The target is an ASCH domain-containing protein from Bacillales, with the sequence: MEHKMRLYDKPFQLMLAGTKTVEIRLNDEKRQAVQNGDTIQFTNLENADQSFKVEVLERVQFDSFQELLKYYDNEEIGVPEDYQLSQKLAEIYQIYSQAEELEYGAVSFRVKRIE

The binder is an antibody Fv that starts as: VH: EVQLVESGGGLVQPGGSLRLSCAASGFTFSDFYMNWVRQAPGKGLEWVGEIRIKVLSYTTHYAESVKGRFTISRDDSKNSLYLQMNSLKTEDTAVYYCARKPLGPDDDYPEEWLKQPWGQGTTVTVSS VL: DIVMTQTPLSLSVTPGQPASISCKSSQSYLYLTNKMPINWVLQKPGQSPQRLIYEVFFRDSGVPDRFSGSGSGTDFTLKISRVEAEDVGVYYCMQQGVLSTFGQGTKLEIK

In silico complex, binder last:
């Protein structure tokens, strides 16, 4: 199946370049529908004419973003190597509440570019 | 037509209590997070707090200035949002607005869900 | 708590000239967020607030295209390409994440 998601320019360019290979989301109902082998089309929120497609290689579900962040290297998820866990959690918890994390959990998608 | 109408404002002494209401119509109220925002006379806008939806157990978040004194609640069967204000202070004097929190453009939500309607406000005066 | 710092706090602009308002956030929205919940809100004299721009870039329905938003990371800007008399009021940036925070406001006047 094909899914559509959006990224702001910085994570978009990192994934396009192939240095960011893992996308992180709240495991809400829309993300629960994404399976291994599915396609995601990412569109640049800062320039809607830019997009690319990826294949989902591996979907991994976590009870928390902390567990997810400890599972991956900073480069895989597209953050600077010197980012500490607290800095990563601070960015995430500005957009996802801990109540949402408790209700839904976190999910990662390991992807490879196909267009 | 989306409408939000605040009520319940008035004059109250310091240390007193007051309950504000917001009546919503023209949209599926139970699907949206709701906010209270206030504006003291001659001052800027200040966010007061937010209440989430049933699937998130109606969790609430508050500005530090009101935490412990104000309680937000909602009744989805009545399309109503409430603000219970206790231990009122003179600095709580303001016009209080209710506002719907839009979902962001992360996914392709309908345009109606992206809008952020505001009410007309209700005035609370805390004075001796 | 996230602090939103606006500059300038007031503007006096000749009609037809451009205007620019800056907003700096104490929290970066750059690497792990799929949202930049930075909005611009206008309050015209005697009126309730109304949103102009959401998610940094997107104009609400009915907002003239002379208004534009830009920015990333911690630095965000609202631009008006040609100021008109109807643009008077106070402009607020706000972040609207799990908690919400308004900037101090920028009063725009015609002179």
């Amino acid at each position: 199946m094909e899914h559509k998601m959006r990224l702001y320019d910085k994570p978009f360019q990192l994934m396009l370049a192939g240095t960011k290979t893992v996308e992180i989301r709240l495991n809400d109902e829309k993300r629960q529908a994404v399976q291994n082998g599915d396609t995601i089309q990412f569109t640049n929120l800062e320039n809607a004419d830019q997009s690319f497609k990826v294949e989902v290689l591996e979907r991994v579900q976590f009870d928390s973003f902390q567990e997810l962040l400890k599972y991956y290297d900073n480069e895989e998820i597209g953050v600077p190597e010197d980012y500490q866990l607290s800095q990563k959690l601070a960015e995430i918890y500005q957009i996802y509440s801990q109540a949402e994390e408790l209700e839904y959990g976190a999910v990662s998608f390991r992807v490879k570019r196909i267009e | 037509e989306v409408q939000l109408v605040e009520s319940g404002g008035g004059l109250v002494q310091p240390g007193g209590s007051l309950r504000l209401s917001c009546a919503a119509s023209g949209f599926t109220f139970s699907d949206f997070y709701m906010n209270w925002v206030r504006q003291a006379p001659g001052k800027g806008l200040e966010w007061v707090g937010e209440i989430r939806i049933k699937v998130l157990s109606y969790t609430t978040h508050y500005a530090e200035s009101v935490k412990g004194r104000f309680t937000i609640s909602r009744d989805d069967s009545k399309n109503s949002l409430y603000l219970q204000m206790n231990s009122l202070k003179t600095e709580d004097t303001a016009v209080y607005y209710c506002a719907r929190k839009p979902l962001g453009p992360d996914d392709d939500y309908p345009e109606e869900w992206l809008k952020q309607p505001w009410g007309q406000g209700t005035t609370v005066t805390v004075s001796s | 708590d996230i602090v939103m710092t606006q500059t300038p706090l007031s503007l006096s602009v000749t009609p037809g000239q451009p205007a620019s308002i800056s907003c700096k956030s104490s929290q970066s929205y750059l690497y792990l967020t799929n949202k930049m919940p930075i909005n611009w809100v206008l309050q015209k004299p005697g009126q309730s607030p109304q949103r102009l721009i959401y998610e940094v870039f997107f104009r609400d329905s009915g907002v003239p295209d002379r208004f534009s938003g830009s920015g990333s990371g911690t630095d965000f800007t609202l631009k008006i390409s040609r100021v008109e008399a109807e643009d008077v009021g106070v402009y607020y940036c706000m972040q609207q994440g799990v908690l919400s925070t308004f900037g101090q406001g920028t009063k725009l006047e015609i002179k």

The site combines strand and loop residues, including R6, Y8, R25 and L45, with largely helical stretches at E29–R31 and K88–Y104. Numbering is sequential along each chain. Binder residues are marked heavy or light, and all others belong to the target. Every structure and binding outcome here comes from computation rather than experiment.

## Candidate 1

Problem: Heavy D107 forms salt bridges with K30 and R31 but lies near the negative D28. What does heavy D107Q do?

Solution: It is predicted to weaken binding and is dropped. Glutamine only grazes R6. The salt bridges probably outweigh any repulsion from D28.

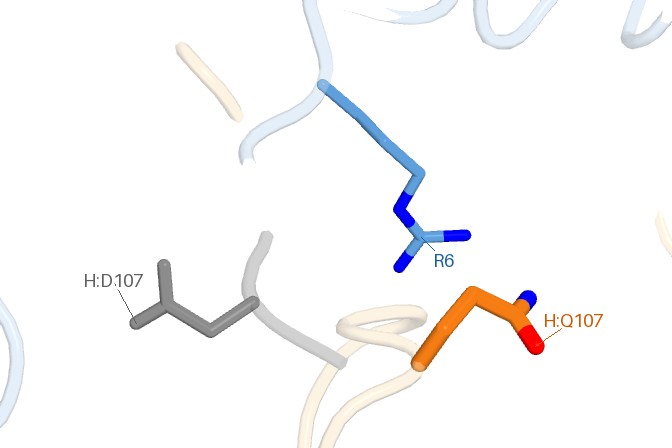
Heavy D107Q near R6, with the old binder laid onto the new pose, the old side chain gray, the new orange and the target blue. Only one of the repeated predictions is pictured each time, with dashes for its possible hydrogen bonds; only those that persist from model to model count as bonds in the text.

## Candidate 2

Problem: Heavy V55, in CDR-H2, rests against E103. How does heavy V55K fare?

Solution: The replacement is predicted to strengthen binding and enters the working design. Lysine lies along E103 and Y104 and forms a salt bridge with E29. A positive charge appears to suit this acidic patch, although heavy T59 loses touch with A99.

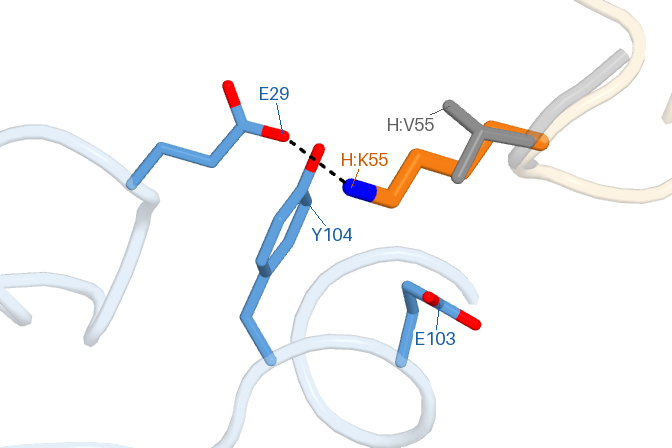
Heavy V55K with E29, E103 and Y104.

## Candidate 3

Problem: Light L32 nestles among I77, V79, K88, E91 and I92, while light F57 contacts Y8 and E46. What follows from light L32Y with light F57N?

Solution: Predicted binding weakens sharply, so neither stays. Tyrosine keeps most neighbours, but backbone hydrogen bonds to E91 disappear here and at light Y31. Asparagine merely brushes L45. Crowding, lost aromatic packing or both could be responsible.

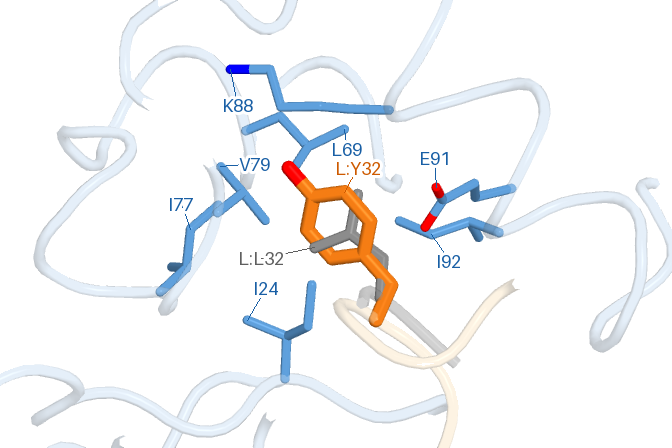
Light L32Y with I24, V79, K88, E91 and I92.

## Candidate 4

Problem: Light E55, in CDR-L2, hydrogen-bonds to Y8. What is the effect of light E55S?

Solution: Predicted binding is essentially unchanged, and the working design stands. Serine hardly reaches Y8, and heavy D107 loses its salt bridge to K30, suggesting that neither interaction is decisive here.

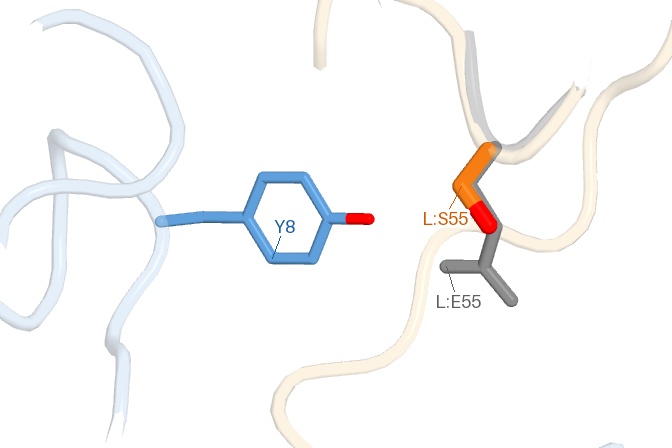
Light E55S beside Y8.

## Candidate 5

Problem: Light L30 touches K10. Light V98 lies along Q94–S97, hydrogen-bonding backbone to backbone with Q94. What happens with light L30Q and light V98F?

Solution: The pair is predicted to weaken binding greatly and is discarded. Phenylalanine retains the backbone bond but packs against S97 alone, while glutamine skims K10, P11 and E91. Poorer packing at either position may explain the loss.

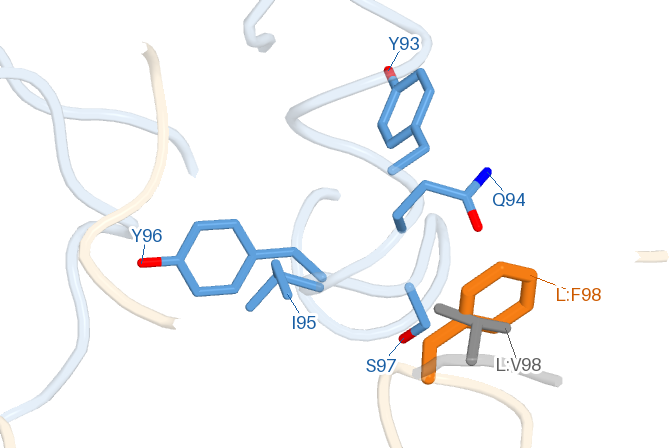
Light V98F with Y93–S97.

## Candidate 6

Problem: Heavy D108, in CDR-H3, forms a salt bridge with R6, and light L32 occupies the pocket around V79 and I92. How do heavy D108Y and light L32I perform?

Solution: Together they are predicted to strengthen binding, and both carry forward. Tyrosine covers K4, M5 and R6, while isoleucine keeps most of the pocket contacts. Heavy D106 gains a backbone bond with R6, though heavy D107 loses its bridge to K30. A closer fit along the strand plausibly helps, but neither replacement is tested alone.

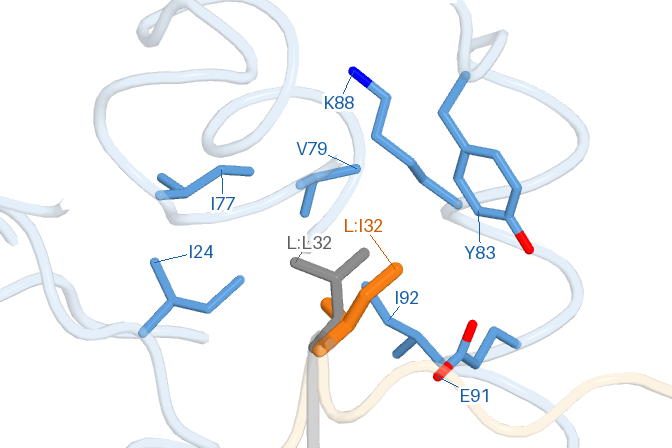
Light L32I with I77, V79, K88, E91 and I92.

## Candidate 7

Problem: In CDR-L1, light T33 contacts I92 and Y96. Light N34 now touches L7 and hydrogen-bonds to the backbone of R6 and Y8. What do light T33Y and light N34Y do?

Solution: Binding is predicted to weaken markedly, so both are rejected. Light Y33 contacts only I92, and light Y34 meets R25 and bonds to Y96. Asparagine's bonds to the backbone vanish, as does the heavy D106 bond with R6. The rings may be too bulky for this stretch.

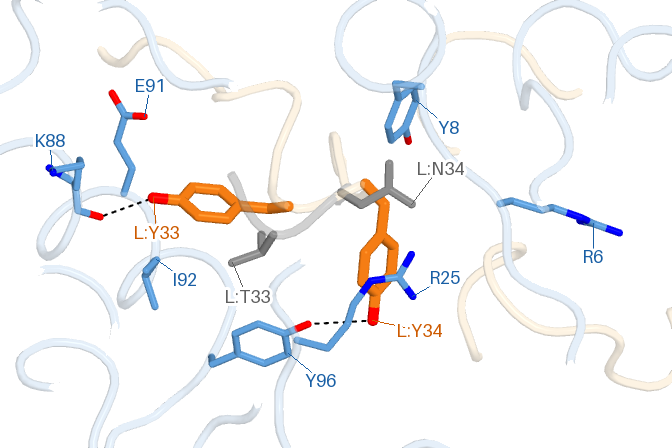
Light T33Y and light N34Y with R6, Y8, R25, I92 and Y96.

## Candidate 8

Problem: Heavy K55 pairs with E29, and light N34 bonds to the R6 and Y8 backbone. What comes of heavy K55R with light N34F?

Solution: This candidate is predicted to weaken binding greatly and is set aside. Arginine keeps E29 and adds a salt bridge to E103. Phenylalanine contacts R25, I95 and Y96, but its ring cannot replace asparagine's hydrogen bonds. That loss, shared with candidate 7, is the likelier cause, though it is not isolated.

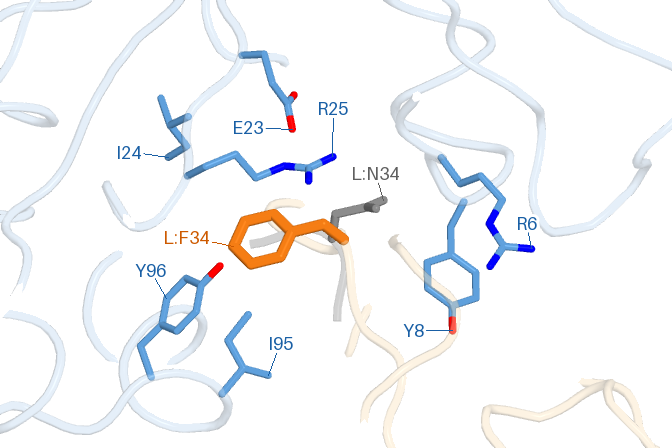
Light N34F with R6, Y8, R25, I95 and Y96.

## Candidate 9

Problem: Light E55 bonds to Y8, and light G97, in CDR-L3, just reaches Q94. How does light E55R with light G97A compare?

Solution: Predicted binding weakens severely, and neither is kept. The complex cannot be modelled reliably, so contacts offer no explanation. Since serine is tolerated in place of light E55, arginine's bulk or charge, or the loss of glycine, may be responsible.

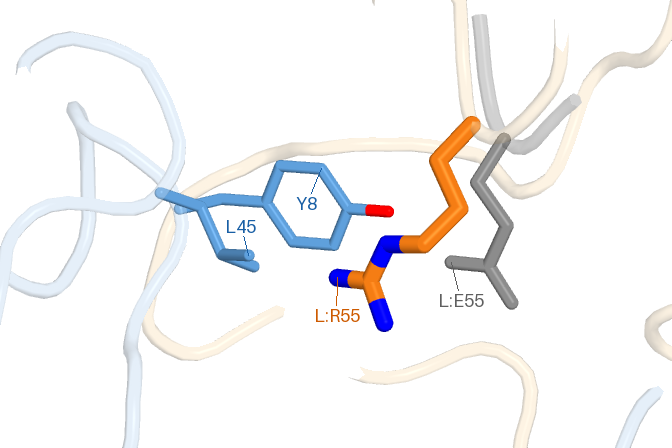
Light E55R near Y8 and L45, with the variant laid onto the earlier design's pose.

## Candidate 10

Problem: Heavy K55 meets E29, E103 and Y104, while light P37 rests on I95. What results from heavy K55N and light P37I?

Solution: They are predicted to weaken binding sharply and are dropped. No dependable pose shows their contacts. Removing the positive charge could hurt, as could losing proline's restraint on CDR-L1.

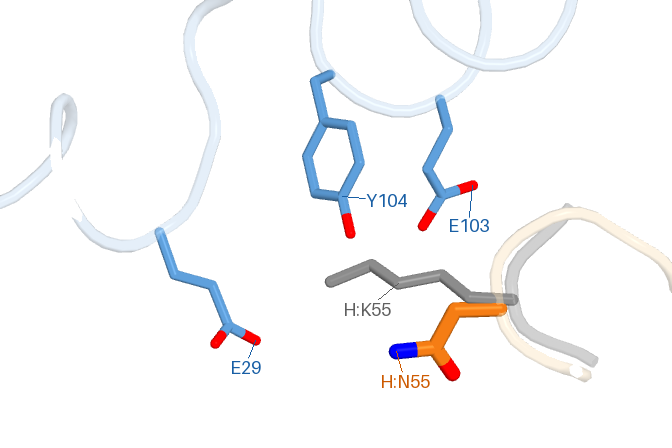
Heavy K55N with E29, E103 and Y104.

## Candidate 11

Problem: Light T33 sits against I92 and Y96, and light G97 grazes Q94. What about light T33E with light G97K?

Solution: The working design stays, as this pair is predicted to weaken binding greatly. Its placement is too uncertain to assign contacts. A charge beside hydrophobic residues may be costly, and a long side chain may not fit where glycine sits.

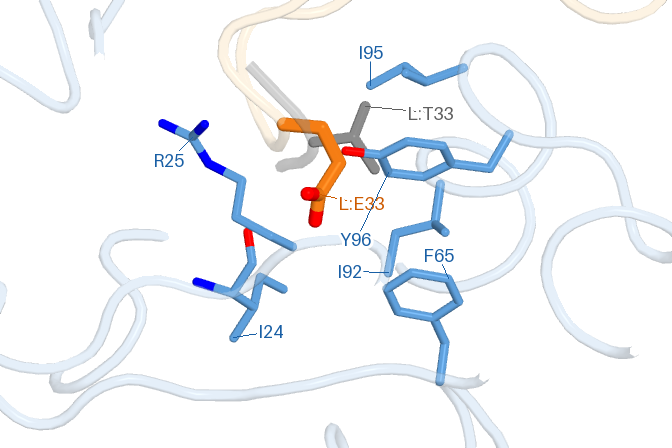
Light T33E with I24, R25, I92, I95 and Y96.

## Candidate 12

Problem: Heavy G104 has no consistent target contact. Heavy P105 touches L45 and makes a backbone hydrogen bond to R6. What do heavy G104F and heavy P105L bring?

Solution: The combination is predicted to strengthen binding and joins the working design. Leucine preserves proline's contacts, and phenylalanine only brushes I95, which explains little. New hydrogen bonds link the heavy D107 backbone to R6 and light K35 to Y96, so the benefit may come indirectly, from how the loops settle.

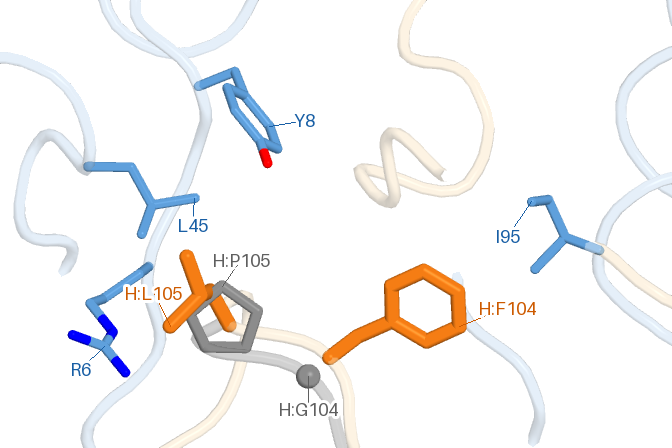
Heavy G104F and heavy P105L with R6, Y8, L45 and I95.

## Candidate 13

Problem: Light Y31 lies against Y8, K10 and P11, and light T33 against I92, I95 and Y96. How do light Y31F and light T33D fare?

Solution: Binding is predicted to weaken, and neither is retained. Phenylalanine keeps the packing and adds a backbone bond to E91, whereas aspartate loses I92. A charge in this hydrophobic spot seems the likelier fault, though the missing hydroxyl could contribute.

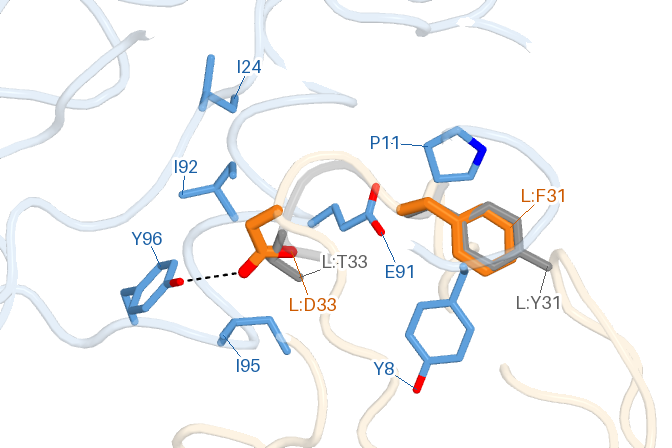
Light Y31F and light T33D with Y8, P11, E91, I92, I95 and Y96.

## Candidate 14

Problem: Heavy L105 contacts R6 and L45, while light F57 leans on Y8 and E46. What follows from heavy L105V with light F57P?

Solution: These replacements are predicted to weaken binding severely and are discarded. Valine holds leucine's contacts, but proline makes no lasting contact, and the hydrogen bonds gained in candidate 12 disappear. As in candidate 3, losing the ring beside Y8 is a plausible but unproven cause.

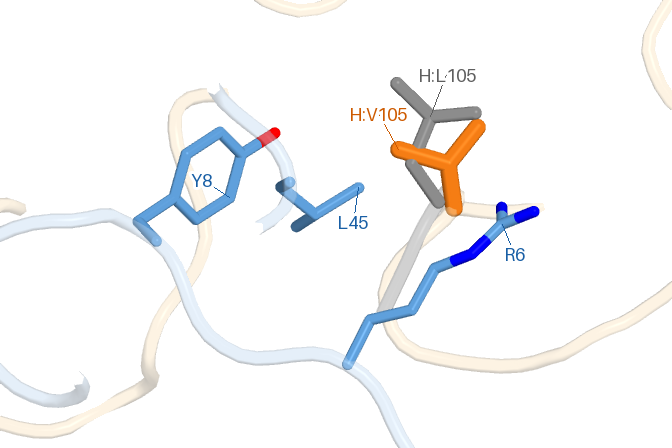
Heavy L105V with R6, Y8 and L45.

## Candidate 15

Problem: Heavy K55 now forms salt bridges with E29 and E103. Heavy Y108 covers K4–R6 and hydrogen-bonds to T43. What do heavy K55L and heavy Y108F do?

Solution: They are predicted to weaken binding and are not adopted. Packing persists at both positions, but the salt bridges and the T43 bond are lost. Polar interactions thus appear to matter at one or both.

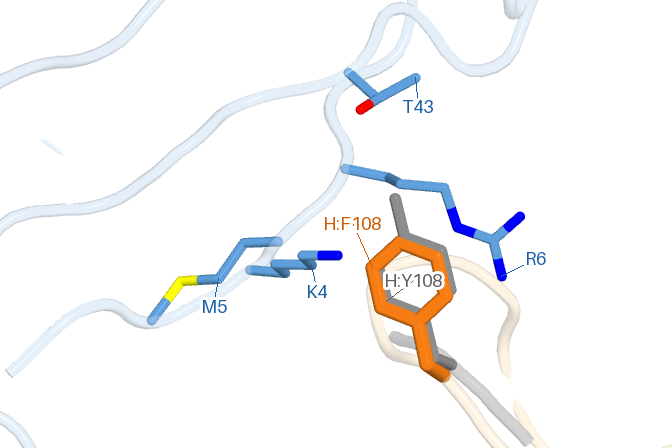
Heavy Y108F with K4, M5, R6 and T43.

## What the target wants

The best design is candidate 12, predicted to bind far more strongly than the start, with a confidently modelled interface. It carries heavy V55K, heavy G104F, heavy P105L, heavy D108Y and light L32I: VH: EVQLVESGGGLVQPGGSLRLSCAASGFTFSDFYMNWVRQAPGKGLEWVGEIRIKKLSYTTHYAESVKGRFTISRDDSKNSLYLQMNSLKTEDTAVYYCARKPLFLDDYYPEEWLKQPWGQGTTVTVSS VL: DIVMTQTPLSLSVTPGQPASISCKSSQSYLYITNKMPINWVLQKPGQSPQRLIYEVFFRDSGVPDRFSGSGSGTDFTLKISRVEAEDVGVYYCMQQGVLSTFGQGTKLEIK

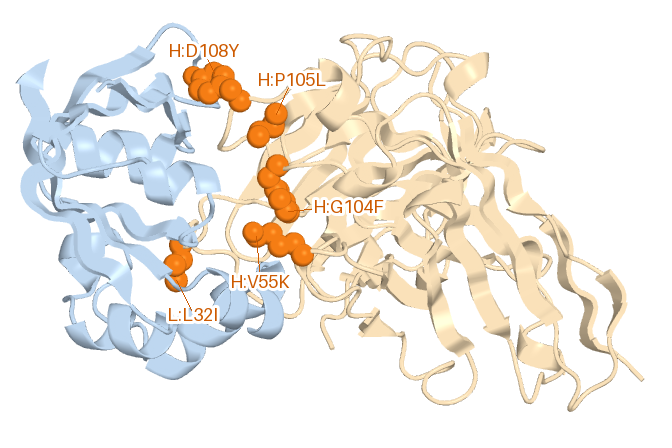
The final complex, with the target pale blue, the binder pale orange and side chains that differ from the start as orange spheres.

On the heavy chain, the predictions favor complementary charges: heavy K55 against E29 and E103, and heavy D107 against K30 and R31. Single replacements support both. Heavy R52 and heavy D106, never varied, pair with E100 and R25 respectively. Paired replacements favor an aromatic heavy Y108 along K4–R6, and hydrophobic heavy F104 and heavy L105.

On the light chain, they favor aliphatic light I32 near V79 and I92, small uncharged light T33, and light N34 bonding to the target backbone. Aromatic light F57 covers Y8, and compact light V98 follows Q94–S97.

The predictions argue against removing the charge of heavy K55 or heavy D107, putting rings at light positions 32–34 or 98, making light position 33 acidic, or replacing light P37, light F57 or light G97. The light-chain cautions all rest on paired replacements, so each position's share remains uncertain.